The target is the immunity protein Imm1 from Blastococcus haudaquaticus, or possibly one domain of it. The site considered here is a stretch of beta strands and adjoining loops, with a mix of hydrophobic, polar and charged side chains.

Target sequence: MKASDSVRRSLDSYFARHDLDAAIEVLSAAEEDGNLELKISNRAAGSASVTVLVAPFEDDRYGIYIFIGEDQSPIEIEGPLNIGRAECRPALEDLADVMDSVLAGEVYEEFDEDGDFVACGIWDPERSDDESDGVRRRMFKAWT

The binder is a nanobody, numbered sequentially along its chain rather than by an antibody scheme.

Starting sequence: EVQLVESGGGLVQAGGSLRLSCVASGITIEYRFMAWYRQPPGNERDWVATIIADWIRYADSVKGRFTVSRDNAKNTLYLQMNSLEPEDTATYYCWDHRNNIWGQGTLVTVSS

Folding the sequences together gives this model.
């Protein structure tokens, strides 16, 4: 089973468990030579889109890269992604954890003083707001 | 210690071409998540291109004109820039995502 198949099945199962099958929109999907690029959004306005990239990594492993919104700096999940091996499960659980934050609207985007995009990130509600350095932060809406 | 050293910048006339190099040490660039950014004079850094393994994406402003590649034997990332325009004038940086390390940059000036 290719790593891309494993990630795709995990996401399908994830959305089914959350009753989101009808609420998601696949904006683009491409698969070539075991690599996967999948862009998904919620149909609701104001929610974050997510791009999931699966690409080769060292030692015959695959990495998962998760882009939130328009951010060019993804969340990187490393691990062996061959489904059916116990060591693959932590990477798929990490993917589900990121998706939980996206679904809950616990993701944000930042803009500078000129209104230009800076970054996206996962919001930690326990974090003190040390980022009052001239950036403006806006929360994405939850997926519904 | 991870180091990235860009080179190949210079003065070129509009419509010309340049190839930038980013020589890496302390890491192996094969399959690695790396990117090119540029900083026009007096402006913020702008994303130019990303390469992750064989997955490559470009900013809309450079699509069809710029090409990213790597030479694993030389541990070097390249940016081939064709059909250069004055708006491409900037200091160009390579970036290693995992370590959040930038090179020192190489200046490209495109005259009209």

Every structure and outcome here is a computed prediction, not a laboratory measurement. Each design is made from, and compared with, the best one so far, called the template. The first template is the starting nanobody, which has no reliably predicted position on the target.

## Design 1: Arg57→Lys

This substitution keeps a positive charge in CDR2, at a residue with no assignable contacts. Carrying it, the binder is predicted to bind worse than the template. Its placement remains uncertain, so contacts offer no explanation, and Arg57 stays.

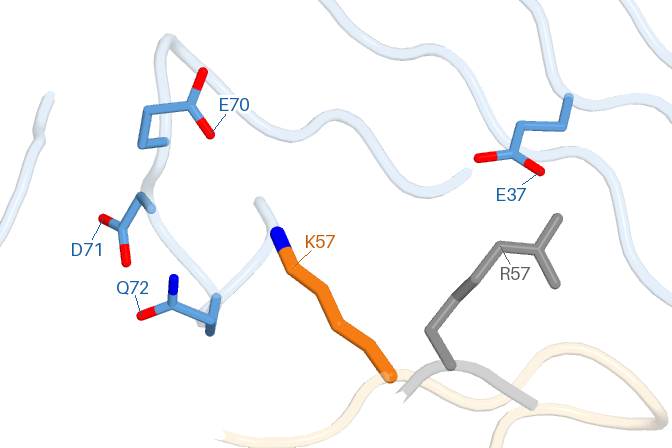
Arg57→Lys with target Glu37, Glu70, Asp71 and Gln72; close-ups show the old side chain in gray, the new one in orange and target residues in blue. Only one of the repeated predictions is pictured each time, with dashes for its possible hydrogen bonds; a bond that most other predictions lack is treated as absent in the text.

## Design 2: Thr28→Arg

Thr28 in CDR1, also without known partners, becomes long and positively charged. The verdict is roughly neutral for predicted binding. No dependable pose emerges, and the template is unchanged.

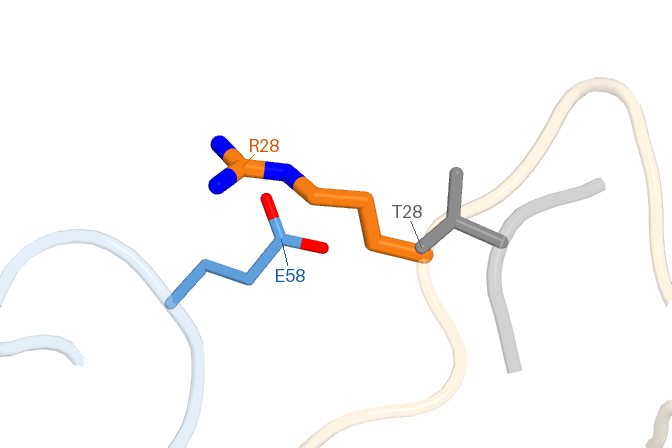
Thr28→Arg with target Glu58.

## Design 3: Ala53→Gly

Ala53, another CDR2 residue with undefined contacts, loses its methyl group. Predicted binding worsens. With the binder still unplaced, the cause is unclear, and the substitution is set aside.

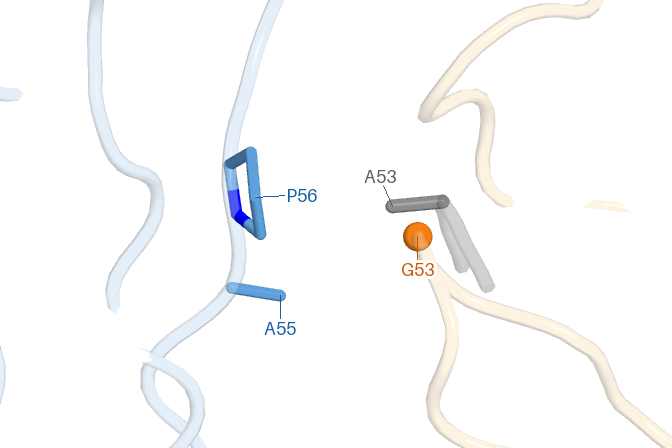
Ala53→Gly with target Ala55 and Pro56.

## Design 4: Thr28→His/Tyr31→Asn/Trp55→Lys

Three residues without established contacts change across CDR1 and CDR2, two of them from aromatic to polar. The binder is expected to bind worse than the template. There is again no trustworthy pose, no single substitution can be blamed, and none is kept.

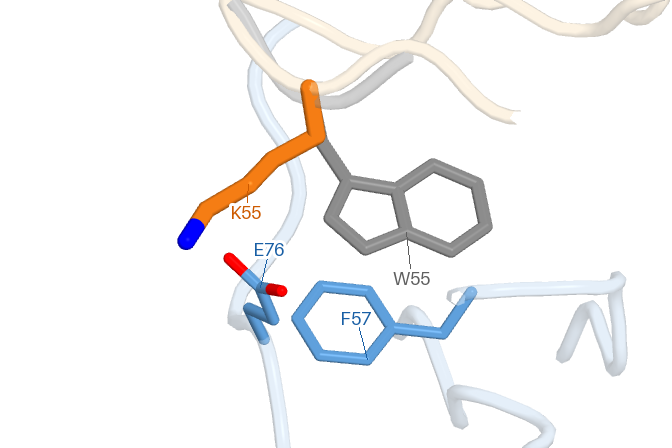
Trp55→Lys with target Phe57 and Glu76, the old binder laid onto the new pose.

## Design 5: Ala53→Gly/Asp54→Leu/Arg98→Tyr

Glycine at 53 now comes with the removal of charges in CDR2 and CDR3, all at positions whose partners are unknown. The combination is computed to stabilize binding and becomes the template.

A credible pose appears. Binder Leu54 lies against target Pro56 and Phe57 and makes a backbone-to-backbone hydrogen bond with that proline. Gly53 grazes the same pair, while Tyr98 has no consistent partner. Leucine plausibly suits this nonpolar patch better than aspartate, but the credit cannot be divided. Since glycine alone fared worse, its effect seems to depend on the accompanying changes.

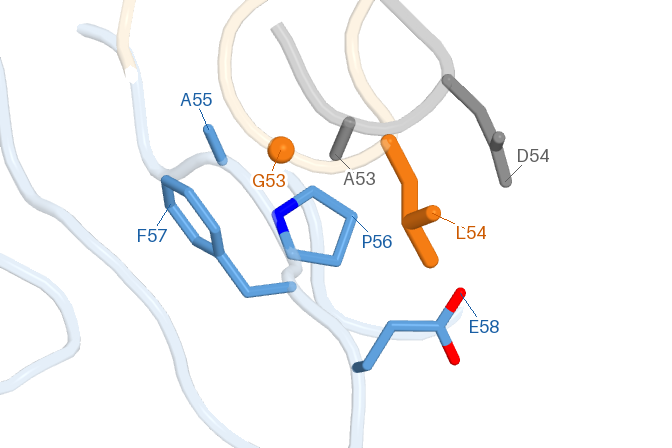
Asp54→Leu and Ala53→Gly with target Ala55, Pro56, Phe57 and Glu58.

## Design 6: Arg32→Met

Arg32 in CDR1 makes no lasting contact with the target. With methionine there, predicted binding improves, and this becomes the template.

Met32 makes no lasting contact either, but binder Tyr98 now rests against target Glu76 and hydrogen-bonds to it. The benefit is probably indirect, perhaps through the way the binder's loops settle.

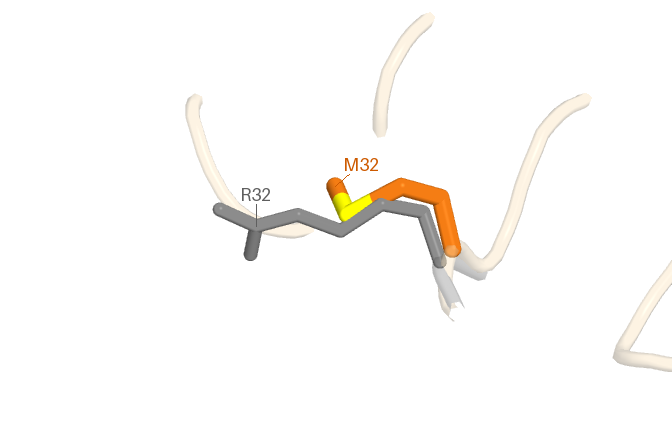
Arg32→Met, with no target residue close enough to be drawn.

## Design 7: Leu54→Tyr

Binder Leu54 covers target Pro56 and Phe57 and supplies the backbone hydrogen bond. Carrying tyrosine instead, the binder is predicted to bind far worse.

Tyr54 still meets Pro56, but the hydrogen bond and the Phe57 contact disappear, and binder Ile52 leaves target Ala55. The bulkier ring may keep CDR2 from seating against the strand. Some close approaches between acidic residues also vanish, evidently without compensating. Leu54 stays.

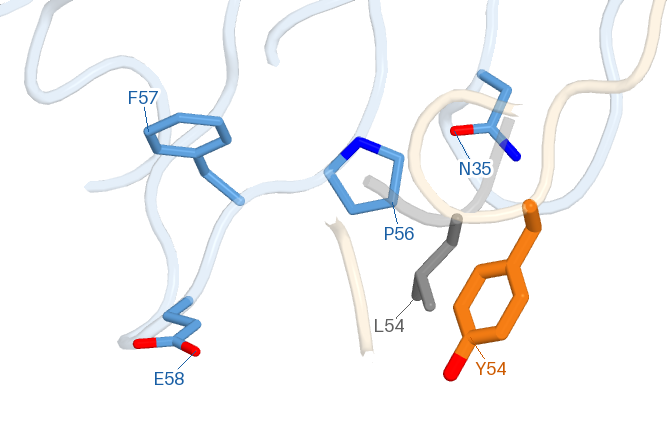
Leu54→Tyr with target Asn35, Pro56, Phe57 and Glu58.

## Design 8: Ile52→Phe/Trp55→Ile/Trp95→Asn

Binder Ile52 sits on target Ala55, Phe57 and Tyr65. Trp55 lies against target Leu53 and Glu37, hydrogen-bonding to the latter, and Trp95 in CDR3 brushes target Ser73. Replacing all three is strongly destabilizing in the prediction.

The pose is no longer reliable. Phenylalanine may crowd position 52, and an isoleucine side chain at 55 cannot donate a hydrogen bond, but neither effect is isolated. The template stands.

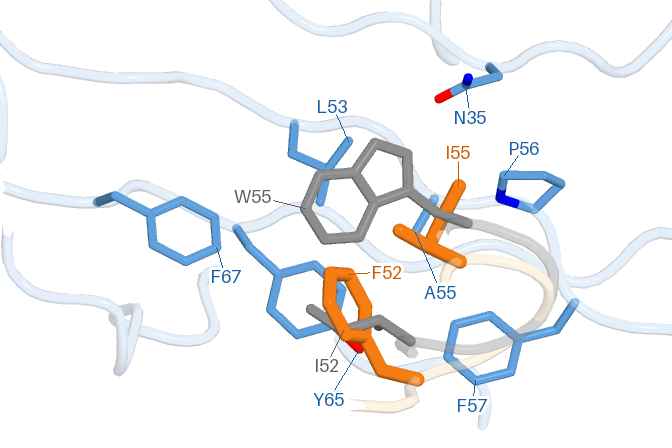
Ile52→Phe and Trp55→Ile with target Leu53, Ala55, Phe57, Tyr65 and neighbors.

## Design 9: Gly53→Ala

Binder Gly53, in light contact with target Pro56 and Phe57, reverts to alanine. Predicted binding worsens sharply.

Ala53 presses on Phe57 and CDR1 picks up contacts, including binder Tyr31 with target Phe57 and Leu81, but binder Ile52 loses target Ala55. New contacts need not mean a better fit. Glycine, unhelpful in the unplaced starting binder, may provide the room or backbone flexibility that this particular pose needs, and it is retained.

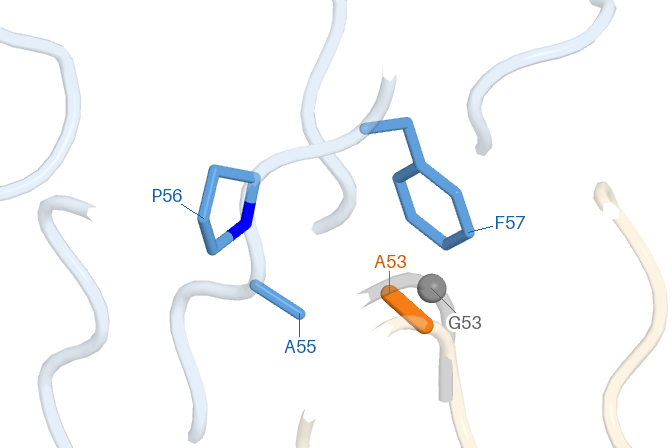
Gly53→Ala with target Ala55, Pro56 and Phe57.

## Design 10: Tyr31→Gln/Phe33→Tyr

In CDR1, Tyr31 leans on target Arg61 and Phe33 on target Pro74. Carrying both substitutions, the binder is expected to bind much like the template.

Gln31 contacts target Phe57 and Glu58, with a hydrogen bond to Glu58, while Tyr33 keeps Pro74. Binder Leu54 also reaches Glu58, but Ile52 loses target Ala55. Gains and losses may cancel, and neither substitution is adopted.

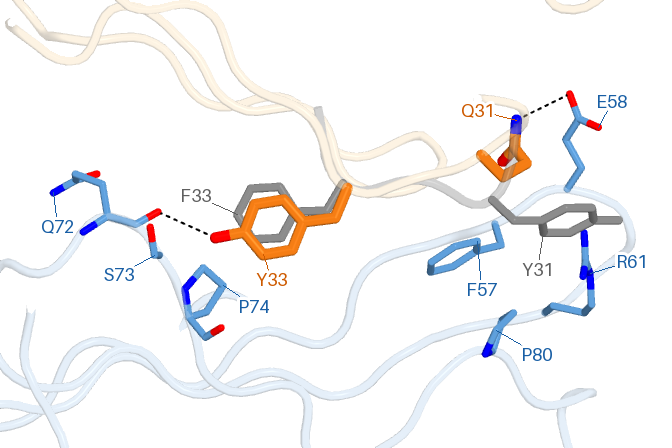
Tyr31→Gln and Phe33→Tyr with target Phe57, Glu58, Arg61, Pro74 and neighbors.

## Design 11: Tyr31→Phe

This removes only the hydroxyl from the ring beside target Arg61. The change is about neutral for computed binding. Phe31 keeps that contact, suggesting that the hydroxyl adds little in this template. Tyr31 remains.

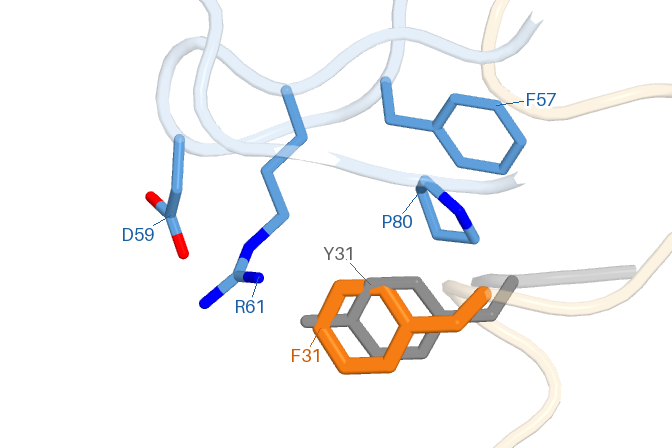
Tyr31→Phe with target Phe57, Asp59, Arg61 and Pro80.

## Design 12: Glu30→Leu/Ile52→Val/Gly53→Val

Binder Glu30 sits near the similarly charged target Glu58 and Asp59. Ile52 contacts target Ala55, Phe57 and Tyr65, and Gly53 skims target Pro56 and Phe57. Predicted binding falls steeply with these substitutions, and all are dropped.

The binder cannot be placed with confidence. Valine at 53 is a likely culprit, since even alanine is costly there, though shortening Ile52 may contribute. Any benefit from relieving charge repulsion is hidden.

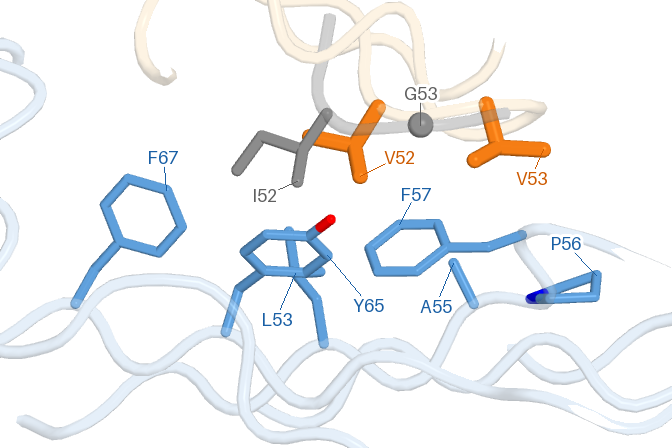
Ile52→Val and Gly53→Val with target Ala55, Pro56, Phe57, Tyr65 and neighbors.

## Design 13: His97→Phe

His97 in CDR3 only brushes target Ser73 and Pro74. Carrying phenylalanine, the binder is predicted to bind better, making this the template.

Phe97 settles against target Pro74 and Glu76. Aromatic rings stack well on proline, and the larger, less polar ring probably covers this surface more effectively.

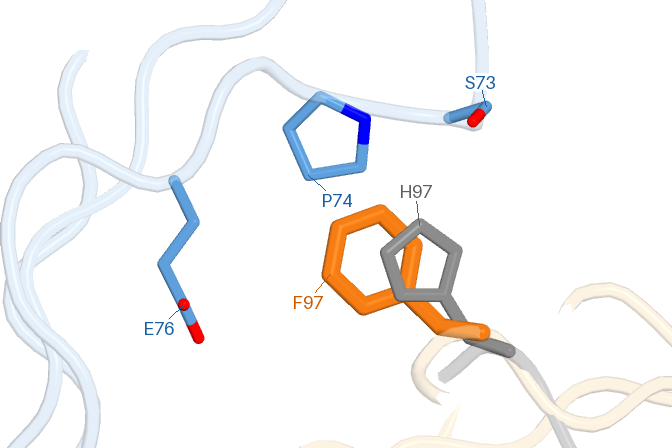
His97→Phe with target Ser73, Pro74 and Glu76.

## Design 14: Tyr31→Asp/Gly53→Trp/Tyr98→Asn

In the current template, binder Tyr31 contacts target Phe57, Arg61, Pro80 and Leu81 and hydrogen-bonds to Asp59 and Arg61. Gly53 remains beside target Pro56 and Phe57, while Tyr98 hydrogen-bonds to target Tyr65 and Glu76. Together, the substitutions are computed to be severely destabilizing.

No convincing pose survives. Tryptophan probably overfills position 53, aspartate brings negative charge toward target Asp59, and asparagine lacks tyrosine's reach. These possible causes cannot be separated, and the template is kept.

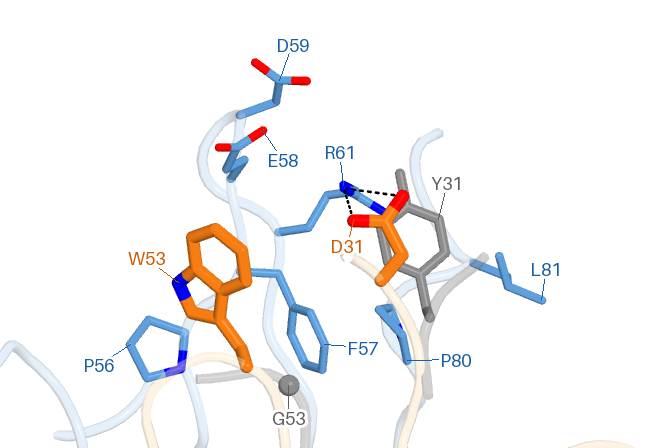
Tyr31→Asp and Gly53→Trp with target Pro56, Phe57, Asp59, Arg61 and neighbors.

## Design 15: Trp55→Tyr/Ile56→Pro

Binder Trp55 lies on target Glu37, Leu53 and Ala55 and hydrogen-bonds to Glu37, whereas Ile56 has no regular partner. Predicted binding improves, and both substitutions are carried forward.

Tyr55 keeps the Glu37 and Leu53 interactions, trading Ala55 for target Asn35 and Pro56. Binder Leu54 and Asn72 now engage target Glu58, and binder Arg57 hydrogen-bonds to target Gln72. The new proline has no steady contact but may stiffen CDR2. Either substitution, or both, could be responsible.

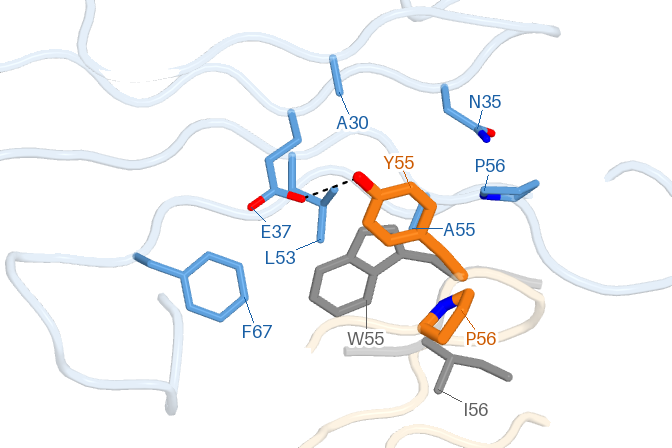
Trp55→Tyr and Ile56→Pro with target Asn35, Glu37, Leu53, Pro56 and neighbors.

## The resulting nanobody

Design 15 is the best overall, carrying Arg32→Met/Ala53→Gly/Asp54→Leu/Trp55→Tyr/Ile56→Pro/His97→Phe/Arg98→Tyr. It is predicted to bind far better than the start, although confidence in its interface is only moderate.

Final sequence: EVQLVESGGGLVQAGGSLRLSCVASGITIEYMFMAWYRQPPGNERDWVATIIGLYPRYADSVKGRFTVSRDNAKNTLYLQMNSLEPEDTATYYCWDFYNNIWGQGTLVTVSS

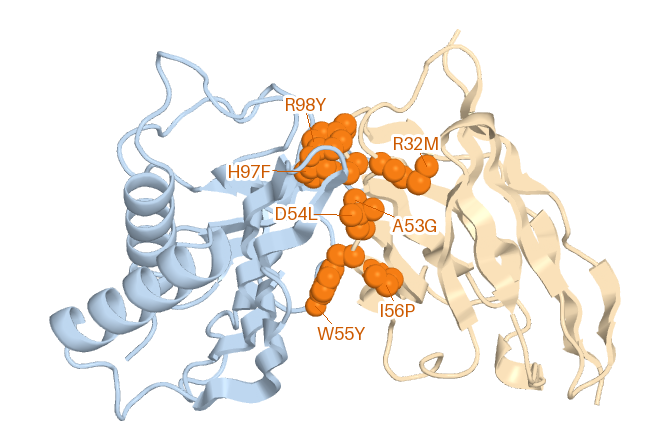
The whole final complex, with the target in pale blue, the binder in pale orange and side chains that differ from the start as orange spheres.

## What this target wants from a binder

The predictions favor a closely seated CDR2 against target Ala55, Pro56 and Phe57, with isoleucine at binder position 52, glycine at 53 and leucine at 54. At 55 they favor an aromatic that can hydrogen-bond to target Glu37, here tyrosine followed by proline. Binder Arg57 and framework Arg70 form modelled salt bridges with target Glu37 and Glu58, respectively.

Aromatics carry much of the remaining interface: binder Phe33 and Phe97 on target Pro74, Trp47 and Trp95 on target Gln72 and Ser73, and Tyr98 hydrogen-bonding to target Tyr65 and Glu76. Binder Tyr31 lies by target Phe57 and Arg61, though that position tolerated alternatives in an earlier template. Methionine is preferred to arginine at 32, apparently indirectly.

The clearest things to avoid in this pose are a side chain at binder position 53, even a methyl, and tyrosine's bulk at 54. The predictions also discourage replacing several contacting aromatics with smaller residues, although that was tried only alongside other substitutions.